# Nanobody mutations against a Bacteroidota alpha/beta hydrolase

The target is an alpha/beta hydrolase from Bacteroidota, possibly a single domain of it.

Target sequence: EQMIALAKMPFDFGDANISKITAPVLIISGDNDGLDKIELIKTYQLLGGAVAADLGAMPKSQLAIVPAQGHVTLMMQTATILNYLDSFLK

Starting nanobody, numbered sequentially along the chain: QVQLVESGGGLVQPGGSLRLSCAASGIGDNPYFMGWYRQAPGKQRELVARSLSDGSTEYADSVKGRFTISRDNDKSTVYLQMNSLKPEDTAVYYCNILTFDDDGFLLKVSWGQGTQVTVSS

A model of the two together, with the target as the first chain:
């Protein structure tokens, strides 16, 4: 019931299909991992994210774009990944 | 389909020991991690111990030196040996496994149903 996208491949499920996902999703991407970041942000919005949460409820889905990381180097950042996972899995 | 079968919980006196087991099926070759979380009434779920695919382990500070996680990759089973148990360890303990999906680009989270551990004099 929870999904974690370690962004290795593009999310091209179509906007309507993504909008139907009600399970919390954690997305972790390197800023230079080869994924289109505009499309990544659009995906996060369809999951209910990218809202101003200070005056409302925090969305269930989460996004981390990790600076100065490609795909391979991101997988080596164990402590960073685990910090995000621990918060998400609470 | 991933299936998790937990066992080993129960009632034990302070200072006692329990060994939890979580047998997984349908998880493929190399899960990202296997581990244990716990949740006491009125509290958030917290990490207890995990074993990552690179062989490293991690423990909550509150259990270091008392609990030991181990895994048998051939049987797809993770264990939690809990020694020197305290009343504060009373909680529902959940097995947690992160695996790649069929397409290999998402990690799916699988939780066991939980097993109660009660430490009471």
């Amino acid at each position: 019931e929870q999904m974690i996208a370690l962004a290795k491949m593009p999310f091209d499920f179509g906007d309507a299909n993504i909008s139907k996902i009600t399970a919390p999703v954690l997305i972790i991407s390197g800023d230079n991992d080869g994924l289109d970041k505009i499309e990544l942000i659009k995906t996060y919005q369809l999951l209910g994210g990218a809202v101003a949460a200070d005056l409302g409820a925090m969305p269930k889905s989460q996004l981390a774009i990790v600076p100065a990381q490609g795909h391979v180097t991101l997988m080596m950042q164990t402590a960073t990944i685990l910090n995000y996972l621990d918060s998400f899995l609470k | 389909q991933v299936q998790l079968v937990e066992s080993g919980g129960g009632l034990v006196q302070p200072g006692g020991s329990l060994r939890l087991s979580c047998a997984a099926s349908g998880i493929g070759d190399n899960p990202y991690f296997m581990g244990w979380y716990r949740q006491a009434p009125g509290k958030q779920r917290e990490l207890v111990a995990r074993s990552l695919s690179d062989g490293s382990t991690e423990y909550a500070d509150s259990v270091k030196g008392r609990f030991t996680i181990s895994r048998d990759n051939d049987k797809s089973t993770v264990y939690l040996q809990m020694n020197s148990l305290k009343p504060e360890d009373t909680a529902v303990y959940y097995c947690n496994i992160l695996t790649f999906d069929d397409d290999g680009f998402l990690l799916k989270v699988s939780w066991g149903q939980g097993t109660q551990v009660t430490v009471s004099s």

All structures and binding effects described here are inferred by computation, not measured.

1. Y32R, in the binder's CDR1, is predicted to be helpful, and this design becomes the incumbent. The tyrosine rests against target I81, whereas the arginine has no consistent partner. Elsewhere, binder Y37 gains a hydrogen bond to target D86, binder F105 gains a backbone hydrogen bond with target L6 and contact with H71, and binder E58 no longer sits near the like-charged target D86. The benefit may therefore be indirect.

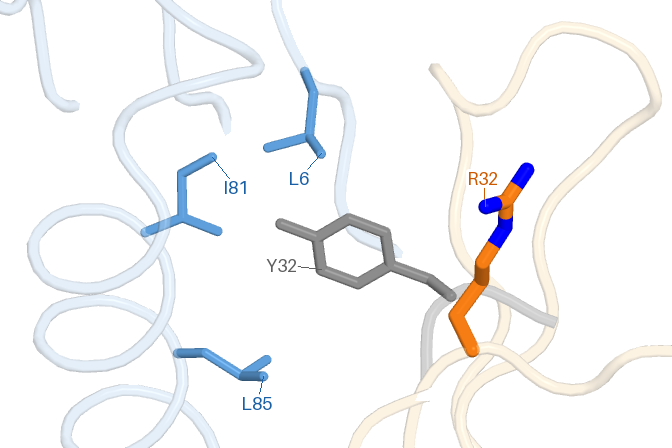
Y32R, with the old side chain in gray, the new one in orange, and target L6, I81 and L85 in blue. In every panel, a dashed line is a polar contact in that particular model; the description keeps to bonds found in a majority of the models.

2. F105L, in CDR3, makes the design far less likely to bind, by the model. In the incumbent, F105 pairs its backbone with target L6 and lays its side chain against K8, H71 and M75. The leucine design has no reliable placement on the target, so its contacts cannot explain the drop. Phenylalanine stays.

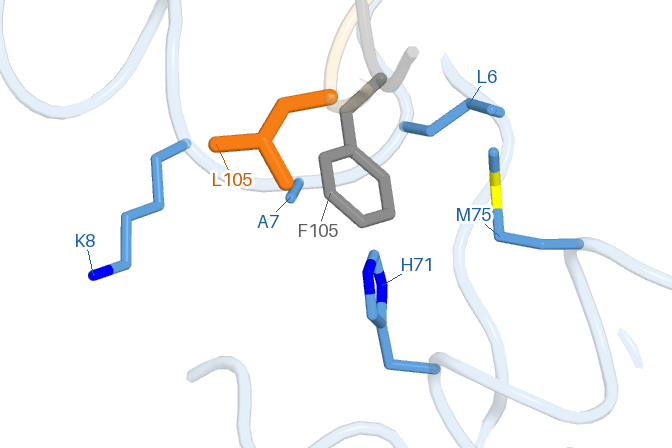
F105L beside target L6, K8, H71 and M75.

3. The CDR3 mutation L107I is predicted to be harmful and is dropped. Both isomers form a backbone hydrogen bond with target I4 and touch I4 and L6, but binder F105 trades target H71 and M75 for M9. A side chain branched next to the backbone may crowd this stretch and shift the loop.

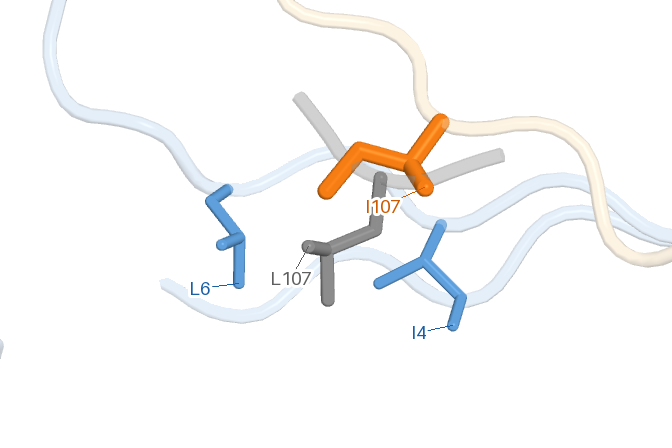
L107I beside target I4 and L6.

4. R50Y, in CDR2, is predicted to be very harmful. The arginine lies against target L82 and forms a salt bridge with D86, suiting a helix that offers a hydrophobic side chain beside an acid. Tyrosine cannot supply that charge, a plausible reason why the model finds no dependable binding arrangement. R50 is retained.

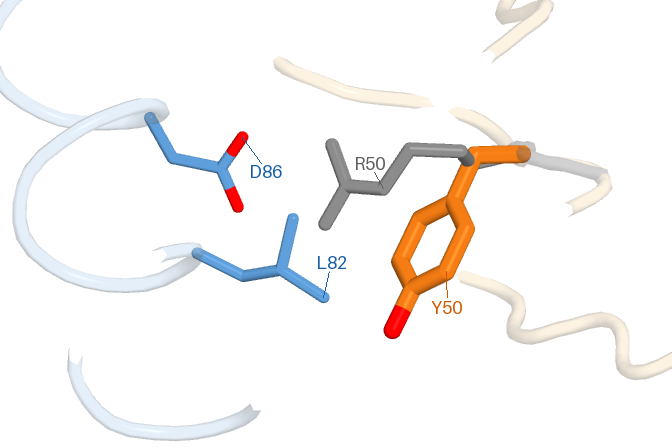
R50Y laid onto the earlier design's pose, with target L82 and D86.

5. With L106W in CDR3, the design is less likely to bind than the incumbent, by the model. Leucine touches target A5, while tryptophan spreads over M3, I4, A5, K8, P10 and V25. The contacts do not explain the decline, but they show that a wider footprint need not improve a design.

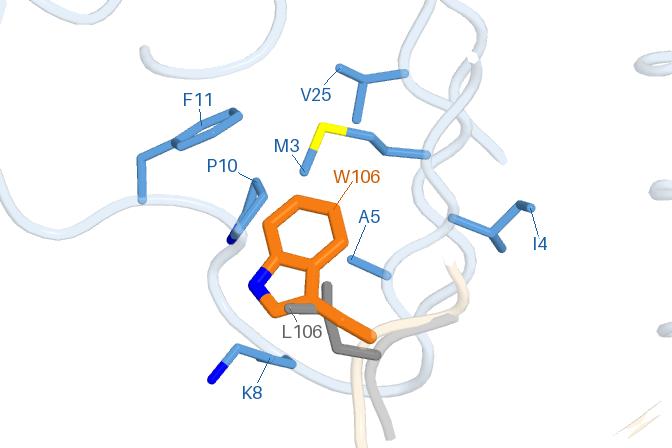
L106W among target M3, I4, A5, K8, P10 and V25.

6. L106Y is predicted to be harmful, so leucine remains. Its contact with target A5 gives way to a tyrosine that only grazes I4, A5, L6 and K8. Binder F100 picks up target M75 as binder F105 loses it, and the backbone hydrogen bonds from binder F105 and V109 to target L6 and Q2 disappear. Together with the tryptophan result, this suggests that a large ring fits poorly here.

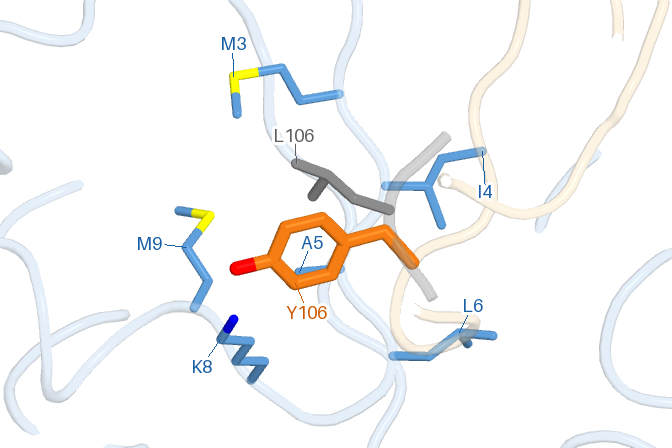
L106Y near target I4, A5, L6 and K8.

7. K108R, in CDR3, leaves the nanobody less likely to bind, by the model, and is set aside. Lysine brushes target Q2, and arginine brushes A5 instead. Binder F105 loses contact with target M75, and binder L107 no longer nestles against target I4. Since the charge is unchanged, the cost may come from unsettling these neighbours.

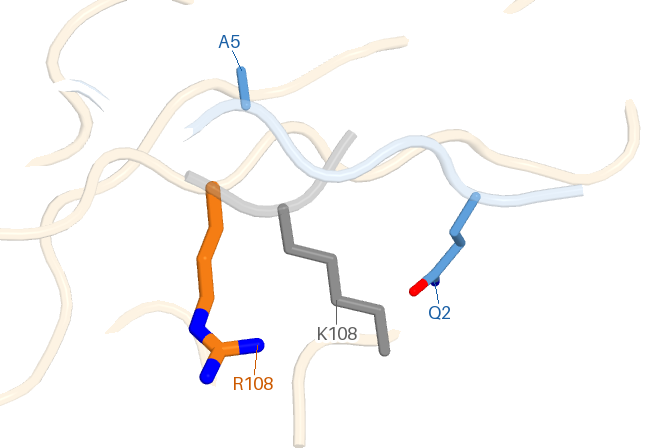
K108R with target Q2 and A5.

8. In CDR2, E58L is predicted to be harmful and is not kept. Glutamate and leucine each make only glancing contact with target L82, and binder D103 gains a contact with target K8. Neither observation accounts for the outcome.

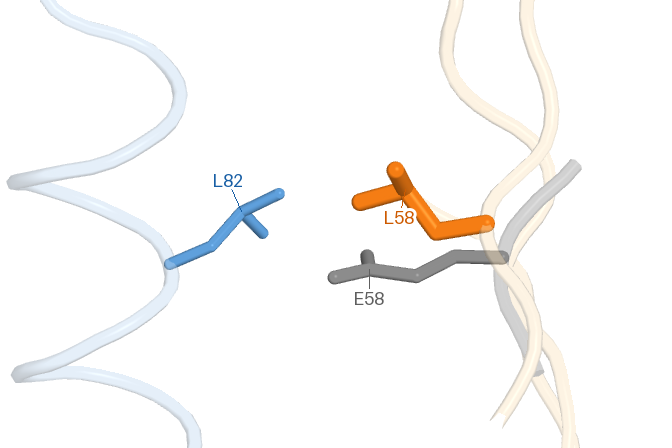
E58L near target L82.

9. The CDR2 mutation L52K gives a design that is less likely to bind, by the model, and the incumbent stands. Both side chains scarcely reach target L82. With lysine, however, binder E58 again lies close to target D86, and repulsion between these acids may contribute.

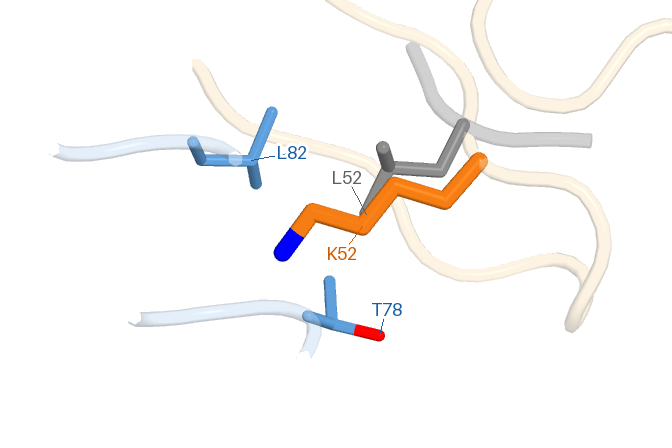
L52K near target T78 and L82.

10. L107G is predicted to be helpful and joins Y32R in the incumbent. Glycine gives up leucine's side-chain contacts with target I4 and L6 but keeps the backbone hydrogen bond to I4, and binder F100 now settles against target L6. Read alongside L107I, this suggests that the position works mainly through its backbone, and that removing the side chain makes room for F100.

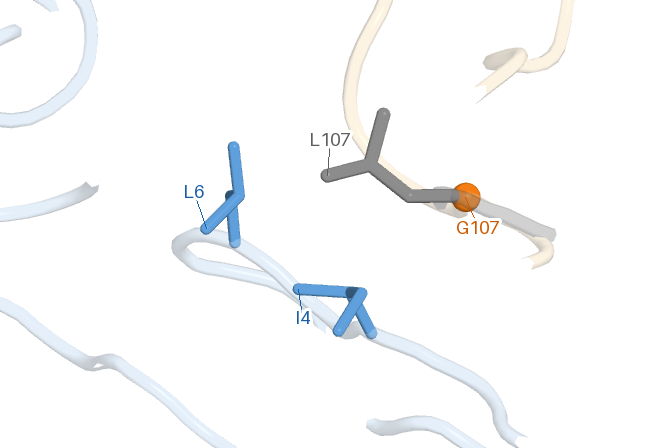
L107G beside target I4 and L6.

11. F33L, in CDR1, is predicted to be harmless but no improvement, so it is not carried forward. Phenylalanine sits against target I81, L82 and L85, while leucine only skims L82 and L85. A hydrogen bond that binder R32 makes in the incumbent, to the backbone of target M75, is also lost. These contacts appear dispensable in this setting.

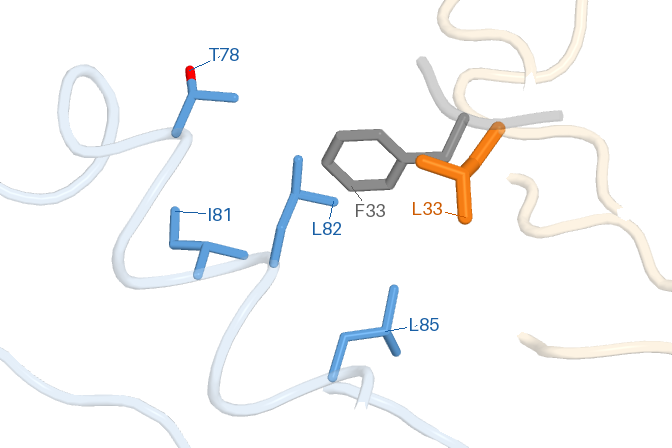
F33L facing target T78, I81, L82 and L85.

12. V109Q, in CDR3, makes binding far less likely, by the model, and is discarded. Valine pairs its backbone with target Q2 and fits its side chain among Q2, I4 and L89. The glutamine design cannot be placed on the target with confidence. A longer, polar side chain probably suits the hydrophobic surface of I4 and L89 poorly.

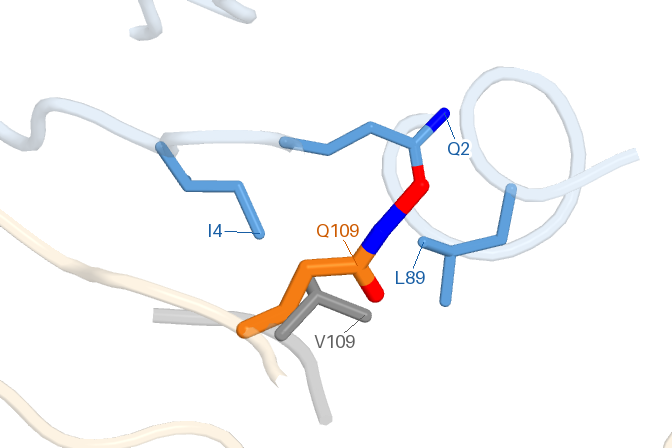
V109Q with target Q2, I4 and L89.

13. With F33M, the design is about as likely to bind as the incumbent, by the model, and phenylalanine stays. Methionine keeps the contact with target L85 but not those with I81 and L82, and binder R32 again loses its bond to target M75. The position seems to tolerate hydrophobic side chains of different shapes.

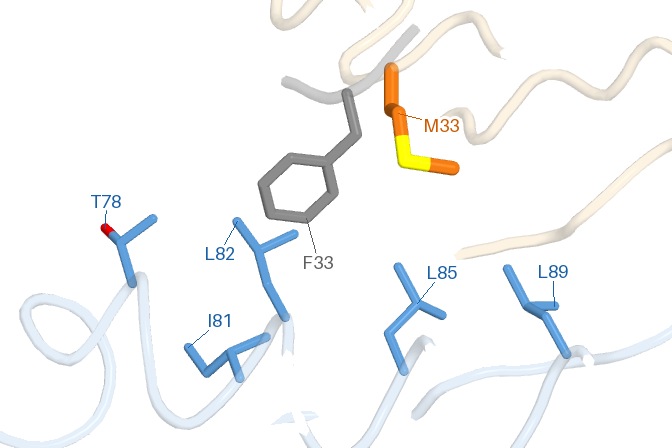
F33M facing target I81, L82, L85 and L89.

14. F105P is predicted to be very harmful and is dropped. The backbone hydrogen bond with target L6 survives, but proline contacts M9 and F11 in place of K8, H71 and M75. Binder L106 also loses target K8, and binder R32 loses its bond to target M75. Proline's constrained backbone may force CDR3 into a less suitable shape.

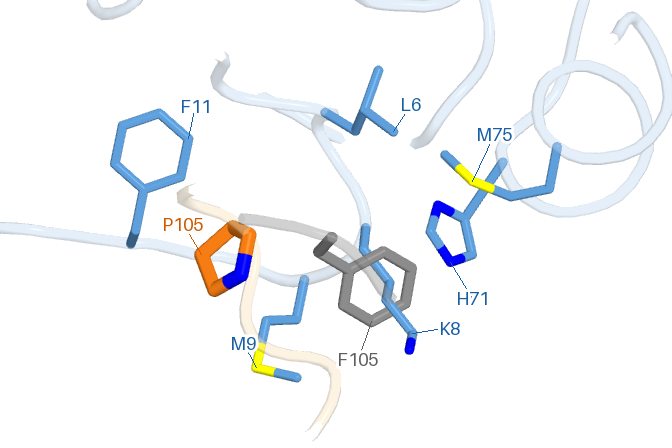
F105P among target L6, K8, M9, F11, H71 and M75.

15. F105W makes the design less likely to bind, by the model, leaving the incumbent unchanged. Of phenylalanine's target partners, tryptophan keeps only K8, giving up H71, M75 and the backbone bond with L6. Binder L106 also comes away from target A5. The larger ring may keep the loop from lying close to the target strand.

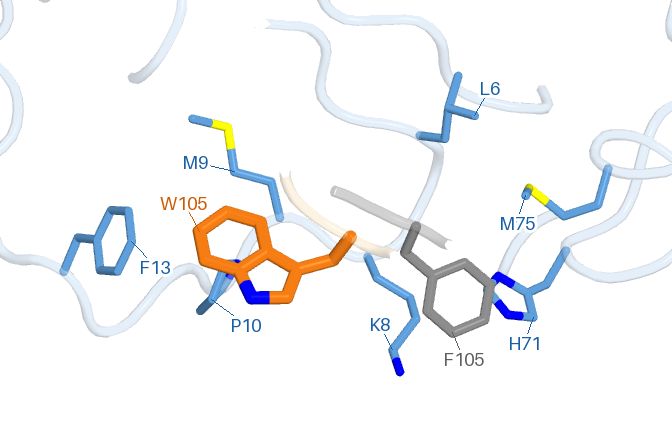
F105W among target L6, K8, H71 and M75.

16. F105G is predicted to be helpful and enters the incumbent. Glycine sheds the ring's contacts with target K8, H71 and M75 while preserving the backbone bond with L6, and binder D101 and D103 both gain salt bridges to target K8. Since leucine, proline and tryptophan all do worse than phenylalanine, the gain may depend on glycine's particular flexibility and lack of a side chain, which could let the loop turn its acids toward the lysine.

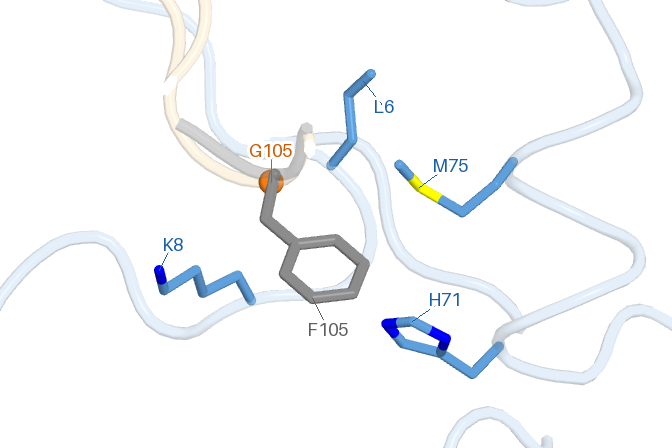
F105G beside target L6, K8, H71 and M75.

The best design overall is Y32R/F105G/L107G. By the model, it is far more likely to bind than the starting nanobody, although confidence in its predicted interface is moderate.

Final sequence: QVQLVESGGGLVQPGGSLRLSCAASGIGDNPRFMGWYRQAPGKQRELVARSLSDGSTEYADSVKGRFTISRDNDKSTVYLQMNSLKPEDTAVYYCNILTFDDDGGLGKVSWGQGTQVTVSS

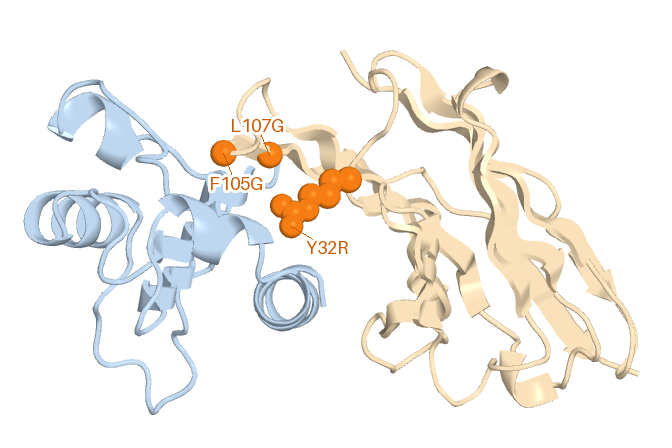
The final complex, with the target in pale blue, the binder in pale orange and Y32R/F105G/L107G as orange spheres.

For this target, the predictions favor a CDR3 that runs along the target's N-terminal strand, with binder positions 105, 107 and 109 bonded backbone to backbone with target L6, I4 and Q2. Glycine is the best residue tried at 105 and 107, leucine at 106, and valine at 109. In the final model, binder L98 covers target I4 and L85, binder F100 covers target L6, and the acidic binder residues D101 and D103 engage target K8.

Along the target's helical face, the predictions favor hydrophobic contact combined with polar partners. Binder R50 bridges to target D86, and binder R32 ends up hydrogen-bonded to target T78 and the M75 backbone. Binder position 33 accepts phenylalanine, leucine or methionine. The framework residues Y37, R45 and W111 gather around target L89 and add hydrogen bonds, though no mutation tests their importance.

The predictions weigh most heavily against tyrosine at binder position 50, glutamine at 109, and leucine or proline at 105. They also disfavor tryptophan at 105, large aromatics at 106, isoleucine at 107, and the peripheral mutations K108R, E58L and L52K. Along CDR3, they favor preserving the backbone pairing and leaving the loop room to settle over adding bulk.